Scientist: The target is a cobalamin B12-binding domain-containing protein from Priestia.

Target sequence: MLQRNRALLFCIEGEEHYLGIKMIAGLMREQGWEVKNLGANLPLPFALKSIERWDPDVVYLSISQVQLLPDLQKYIAEIESMPQHPLVLVGSRLLNTHDLSASGSSKIIFINHIQAFKD

Starting minibinder sequence: MTARFERDPDGRYALVIRPRNLSEAARVYRLARERPGVAIRYRALPDGSWEIRVYFRDAGDEAEARRLSSEVLAYVEERLR

Colleague: Every structure and outcome here is a computed prediction, and none comes from measurement.

Scientist: True or false: a binder with glutamate in place of both Arg30 and Arg33 would outperform the starting design, our baseline.

Colleague: False, it is predicted to underperform by far. Arg30, on the binder's first helix, forms salt bridges with target Asp55 and Asp57 and hydrogen bonds to the target backbone at Pro56 and Gln84. Binder Arg33 rests against target His85, near the like charge of target Lys107. The candidate has no reliable pose, plausibly because the aspartates repel glutamate. The baseline stays unless a candidate beats it.

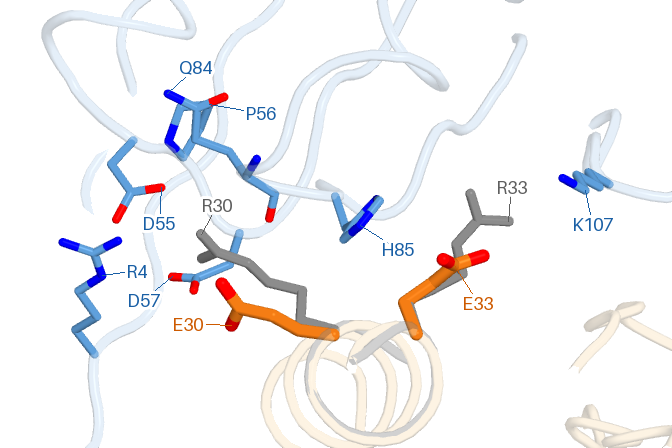
Glutamates (orange) in place of Arg30 and Arg33 (gray), overlaid on the earlier pose, with target Asp55, Asp57, His85 and Lys107 (blue). Only one of the repeated predictions is pictured each time, with dashes for its possible hydrogen bonds; some don't hold up in repeat predictions, and the text doesn't count them.

Scientist: Is the interaction likely to be reinforced by methionine in place of Tyr42 and glutamate in place of Ala44?

Colleague: No, it is predicted to be undermined. Tyr42, on the binder's third strand, packs against target Leu87, Lys107 and Ile109 and hydrogen-bonds to the target backbone at Val88 and Lys107. Methionine keeps only the leucine and isoleucine contacts. The glutamate reaches target Ala116, but the lost hydrogen bonds may matter more.

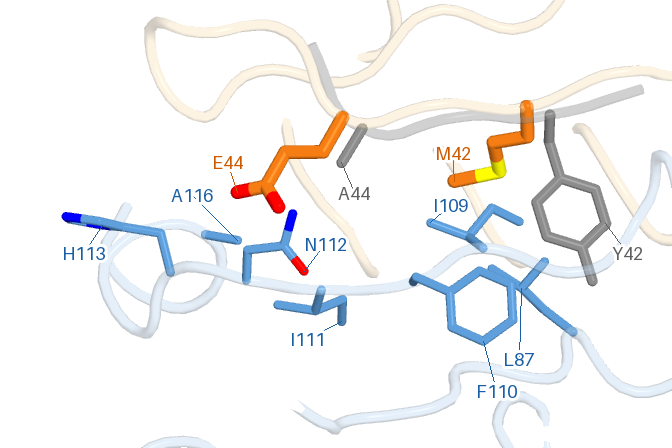
Methionine in place of Tyr42 and glutamate in place of Ala44, with target Leu87, Ile109 and Ala116.

Scientist: What would you expect from serine in place of Tyr29 and glutamine in place of Tyr42?

Colleague: Expect weaker binding. On the binder's helix, Tyr29 covers target His85, Pro86 and Leu87, whereas serine only grazes that leucine. Glutamine, like methionine, misses the backbone hydrogen bonds. Losing either ring could be responsible.

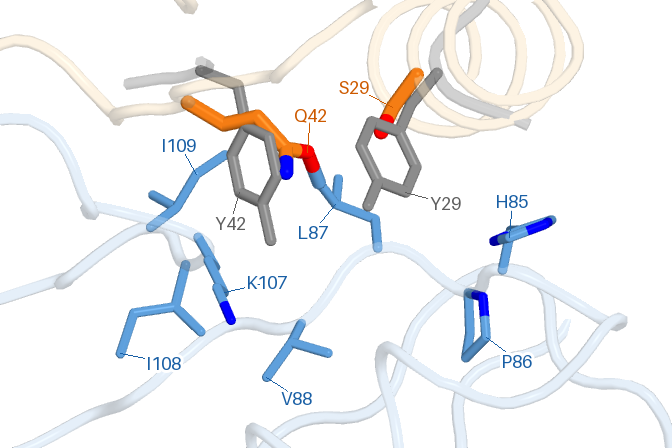
Serine in place of Tyr29 and glutamine in place of Tyr42, with target His85, Leu87 and Ile109.

Scientist: True or false: lysine in place of Arg27 and asparagine in place of Arg43 would beat the baseline.

Colleague: True, predicted binding improves, and both substitutions carry forward. Binder Arg27 has no steady partner, while lysine lies against target Gln3 and hydrogen-bonds to it. On the third strand, asparagine settles against target Ile109, which arginine only brushes. Either shorter side chain may fit better.

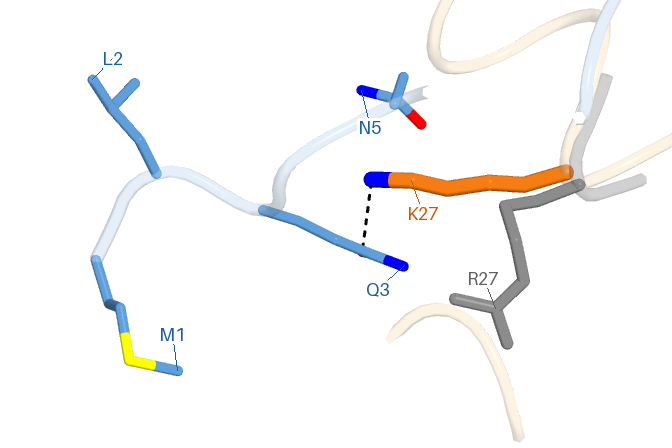
Lysine in place of Arg27, with target Gln3 and Asn5.

Scientist: Is the interaction likely to be reinforced by isoleucine in place of Tyr29 and lysine in place of Ile40?

Colleague: No, it is predicted to be severely undermined, with no dependable pose. Binder Ile40 only skims target Ser106 and Lys107, so the likelier cause is losing the broad ring over target His85, Pro86 and Leu87.

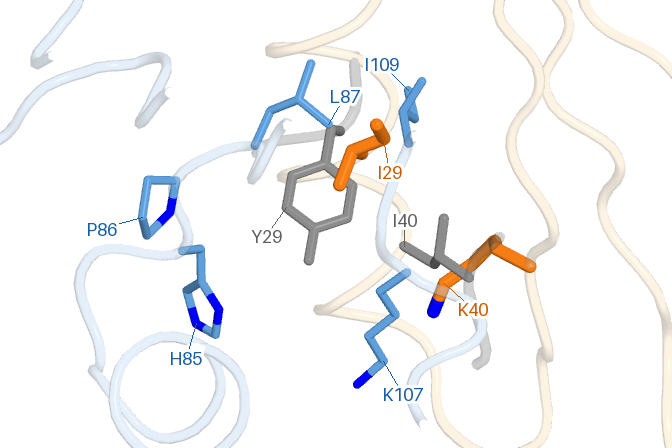
Isoleucine in place of Tyr29 and lysine in place of Ile40, with target His85, Leu87 and Lys107.

Scientist: What would you expect from proline in place of Arg33 and lysine in place of Arg41?

Colleague: Expect weaker binding. Proline gives up target His85, lysine loosens the contact with target Ser106, and binder Tyr42 loses its hydrogen bond to target Val88. Lacking a backbone amide hydrogen, proline may also disturb the helix.

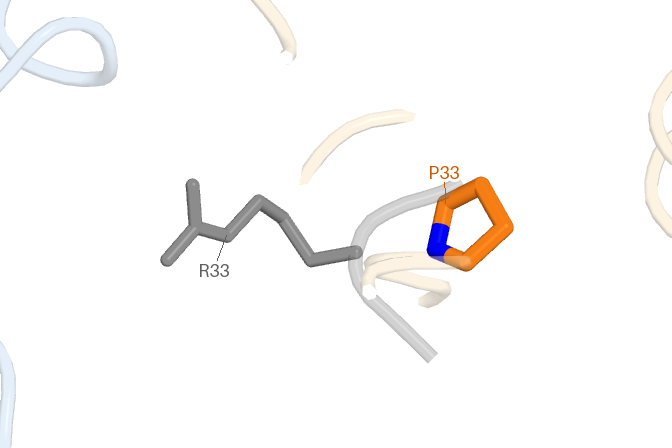
Proline in place of Arg33, with the old binder overlaid on the new pose.

Scientist: True or false: isoleucine in place of Leu22 and tryptophan in place of Arg30 would outperform the baseline.

Colleague: False, predicted binding is far weaker, and the placement is uncertain. Binder Leu22 nestles among target Trp33, Val58, Leu89 and Phe117. Isoleucine's branching may suit that hydrophobic patch less well, and tryptophan cannot replace arginine's salt bridges.

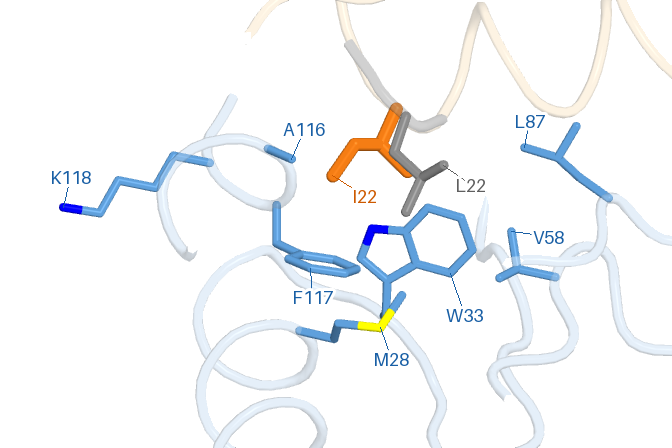
Isoleucine in place of Leu22, overlaid on the earlier pose, with target Trp33, Val58 and Phe117.

Scientist: Is the interaction likely to be reinforced by proline in place of Ser23 and phenylalanine in place of Tyr29?

Colleague: No, it is predicted to weaken greatly. Proline trades a hydrogen bond to target Asn5 for contact with target Trp33, and binder Leu22 loses target Val58. Phenylalanine keeps the ring's packing partners, which casts suspicion on proline, though the missing hydroxyl could also matter.

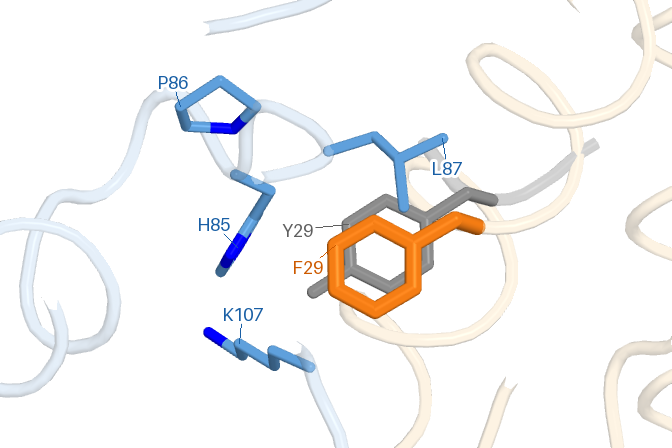
Phenylalanine in place of Tyr29, with target His85, Pro86 and Leu87.

Scientist: What would you expect from leucine in place of Ala25 and valine in place of Trp50?

Colleague: Expect much weaker binding. Trp50, on the binder's fourth strand, spans target Leu89, Ile109, Ile111 and Ala116. Valine holds none of them, presumably being too small. Although the new leucine presses against target Leu87, the binder shifts.

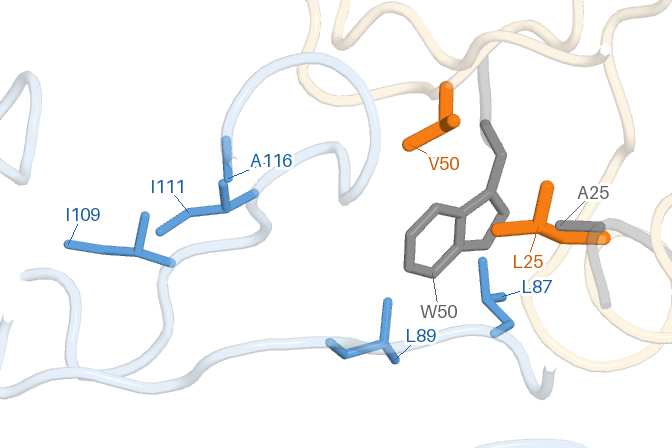
Leucine in place of Ala25 and valine in place of Trp50, with target Leu87, Leu89 and Ile109.

Scientist: True or false: valine in place of Leu22 and methionine in place of Tyr29 would beat the baseline.

Colleague: False, this candidate is predicted to fall far short. Valine gains target Ala116 but loses target Val58, and methionine retains only target Leu87. The pose shifts, with binder Arg33 taking over Arg30's bridge to target Asp55. Hydrophobicity without matching shape seems insufficient.

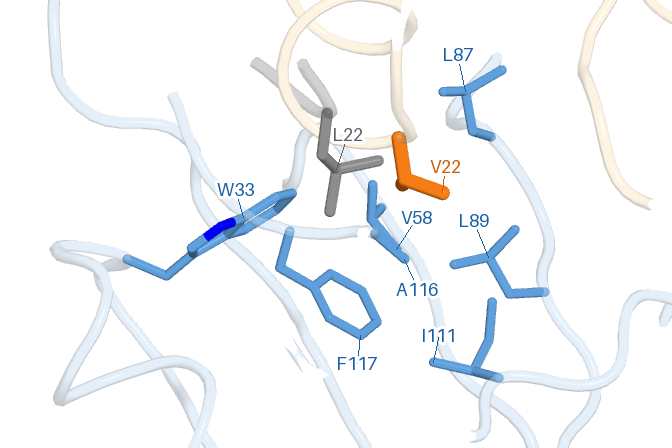
Valine in place of Leu22, with target Trp33, Val58 and Ala116.

Scientist: Is the interaction likely to be reinforced by leucine in place of Tyr29 and isoleucine in place of Arg41?

Colleague: No, predicted binding drops sharply, and no clear pose emerges. Leucine probably cannot reproduce the ring's flat surface, and replacing arginine may also cost the contact with target Ser106.

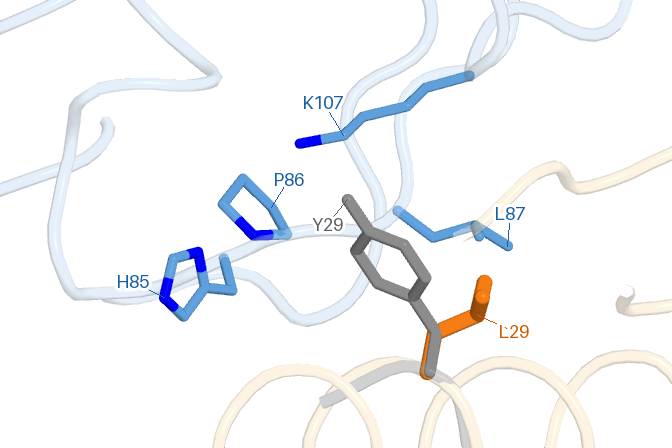
Leucine in place of Tyr29, overlaid on the earlier pose, with target His85, Pro86 and Leu87.

Scientist: What would you expect from leucine in place of Arg30 and phenylalanine in place of Tyr42?

Colleague: Expect far weaker binding. The binder docks differently, with both new residues against target Ile109, and the original salt bridges and hydrogen bonds of these positions vanish. Arginine's charge and tyrosine's hydroxyl may help set the orientation.

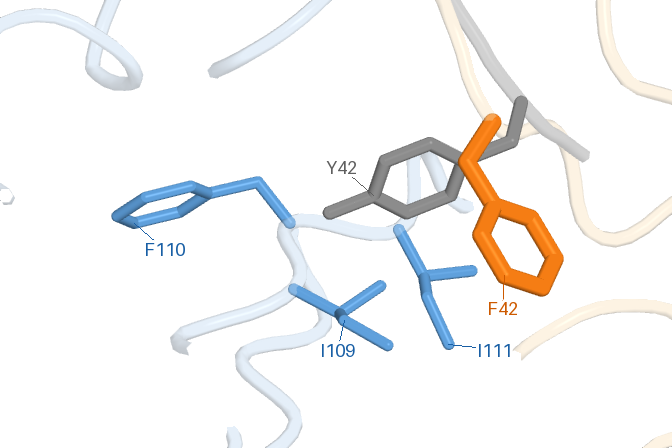
Phenylalanine in place of Tyr42, with the old binder overlaid on the new pose beside target Ile109 and Ile111.

Scientist: True or false: leucine in place of Ala26 and alanine in place of Gly48 would outperform the baseline.

Colleague: False, it is predicted to do far worse, without a trustworthy pose. Binder Ala26 sits against target Asp57, where leucine may crowd the helix away. Binder Gly48 only grazes target Gln115 and Ala116, though its flexibility could matter.

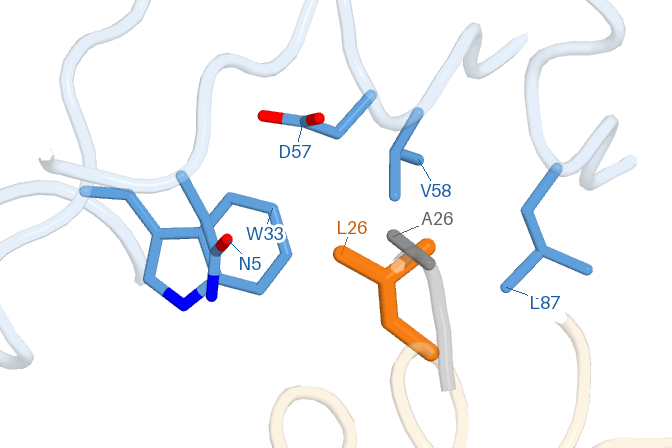
Leucine in place of Ala26, with target Asp57 and Leu87.

Scientist: Is the interaction likely to be reinforced by tryptophan in place of Leu22 and phenylalanine in place of Lys27?

Colleague: No, it is predicted to be badly undermined, leaving the docking uncertain. Tryptophan may overfill the space beside target Trp33 and Phe117, while phenylalanine's side chain cannot hydrogen-bond to target Gln3.

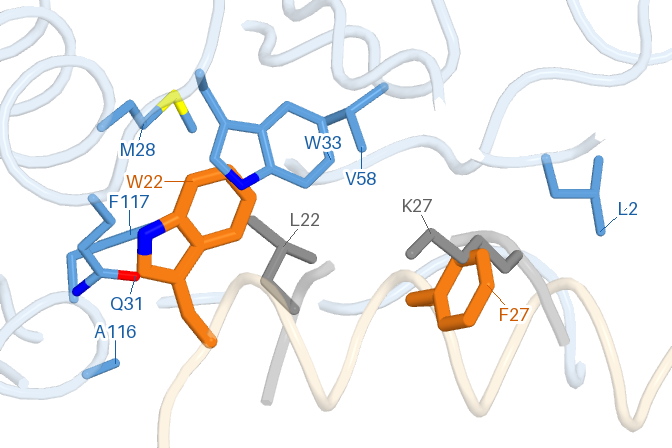
Tryptophan in place of Leu22 and phenylalanine in place of Lys27, with target Leu2, Trp33 and Phe117.

Scientist: What would you expect from isoleucine in place of Leu22 and glutamine in place of Arg30?

Colleague: Expect much weaker binding, with no settled pose. Glutamine is polar but offers the target's aspartates no positive charge. Isoleucine again accompanies the loss of arginine, so their effects cannot be separated.

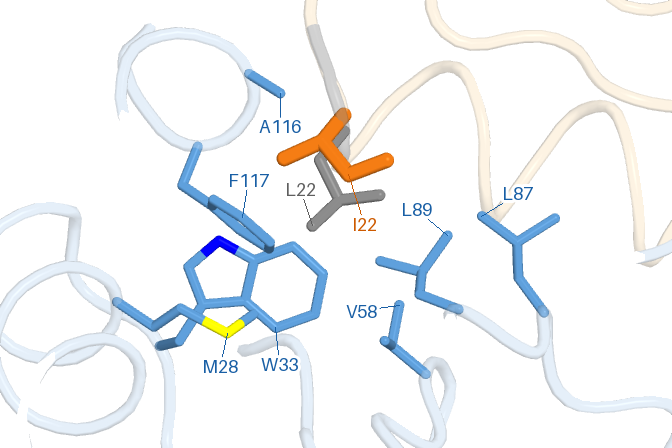
Isoleucine in place of Leu22, overlaid on the earlier pose, with target Trp33, Val58 and Leu89.

Scientist: True or false: leucine in place of Ile40 and lysine in place of Arg41 would beat the baseline.

Colleague: False, predicted binding is far weaker. Both strand positions lose their modest contacts around target Ser106, which hardly explains such a large effect from conservative substitutions.

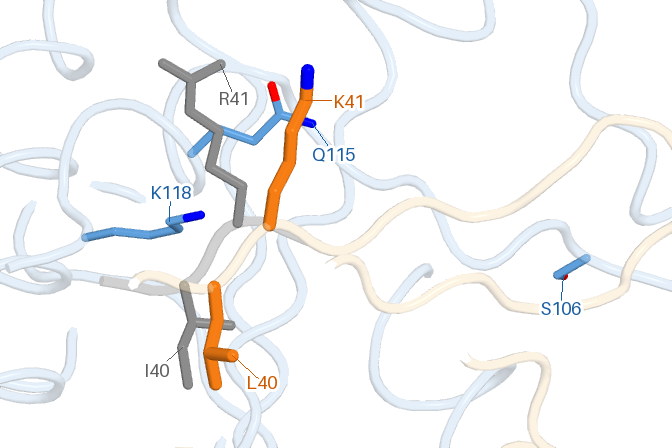
Leucine in place of Ile40 and lysine in place of Arg41, with target Ser106, Gln115 and Lys118.

Scientist: Is the interaction likely to be reinforced by glutamate in place of Asp8 and serine in place of Arg33?

Colleague: Yes, it is predicted to be greatly reinforced, and this becomes the baseline. Serine keeps the contact with target His85 while removing a positive charge near target Lys107, and binder Arg30 regains a hydrogen bond to target Pro56's backbone. Reduced repulsion may help. Glutamate and proline also remove that charge, but one comes with the loss of Arg30 and the other may distort the helix. Position 8, on the binder's first strand, has no steady target contact either way, yet could contribute.

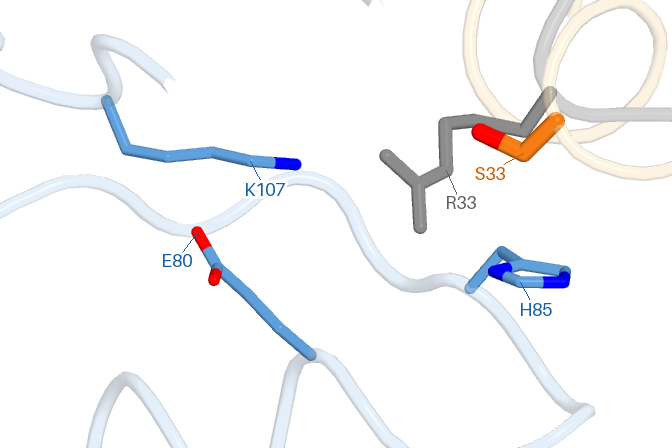
Serine in place of Arg33, with target Glu80, His85 and Lys107.

Scientist: What would you expect from leucine in place of Asn21 and glutamate in place of Ala26?

Colleague: Expect far weaker binding, with no reliable placement. Asn21, in a binder loop, only brushes target Asp119. The likelier problem is glutamate bringing bulk and negative charge to where alanine meets target Asp57 and Leu87.

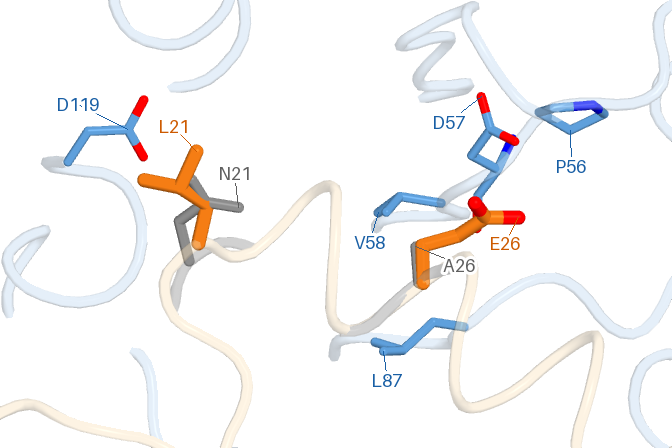
Leucine in place of Asn21 and glutamate in place of Ala26, overlaid on the earlier pose, with target Asp57 and Asp119.

Scientist: True or false: arginine in place of Ala26 and valine in place of Tyr29 would outperform the baseline.

Colleague: False, it is predicted to underperform greatly. Arginine forms salt bridges with target Asp55 and Asp57, but in a different pose. Valine keeps only target Leu87, losing tyrosine's wider packing and its hydrogen bond to target Lys107. Complementary charge apparently cannot compensate.

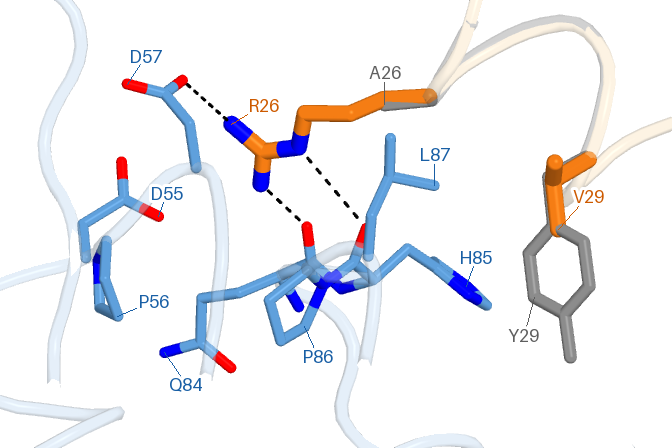
Arginine in place of Ala26 and valine in place of Tyr29, with the old binder overlaid on the new pose beside target Asp55, Asp57 and Leu87.

Scientist: Which design is best overall?

Colleague: The binder carrying Glu8, Lys27, Ser33 and Asn43 is predicted to bind far better than the start. Its interface is confidently modelled, although the contacts first seen for Lys27 and Asn43 are no longer evident.

Final sequence: MTARFEREPDGRYALVIRPRNLSEAAKVYRLASERPGVAIRYNALPDGSWEIRVYFRDAGDEAEARRLSSEVLAYVEERLR

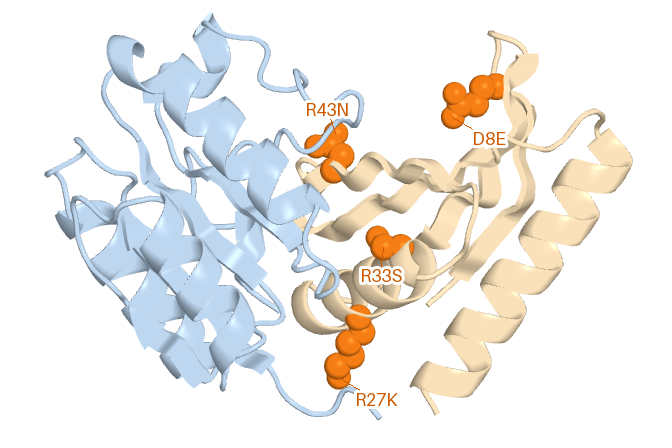
The final complex, with the target pale blue, the binder pale orange and the substituted side chains as orange spheres.

Scientist: What does this target want from a binder?

Colleague: The substitutions come in pairs, so individual preferences are inferences. On the binder's helix, the predictions favor Leu22 in the hydrophobic patch around target Trp33, Ser23 hydrogen-bonding to target Asn5, and a small Ala26 against target Asp57. Further along, they favor Tyr29 across target His85 to Leu87, a positive Arg30 facing target Asp55, and a small, neutral Ser33 near target Lys107. On the binder's strands, they favor Arg41 against target Ser106, Tyr42 combining packing with hydrogen bonding to the target backbone, and a large Trp50 over target Leu89 and Ile109.

They argue against reshaping binder Leu22, enlarging Ala26, removing Arg30's charge, replacing the interface's aromatic residues or putting proline in the helix. The predicted gains come from adjusting the edges while leaving those central residues intact.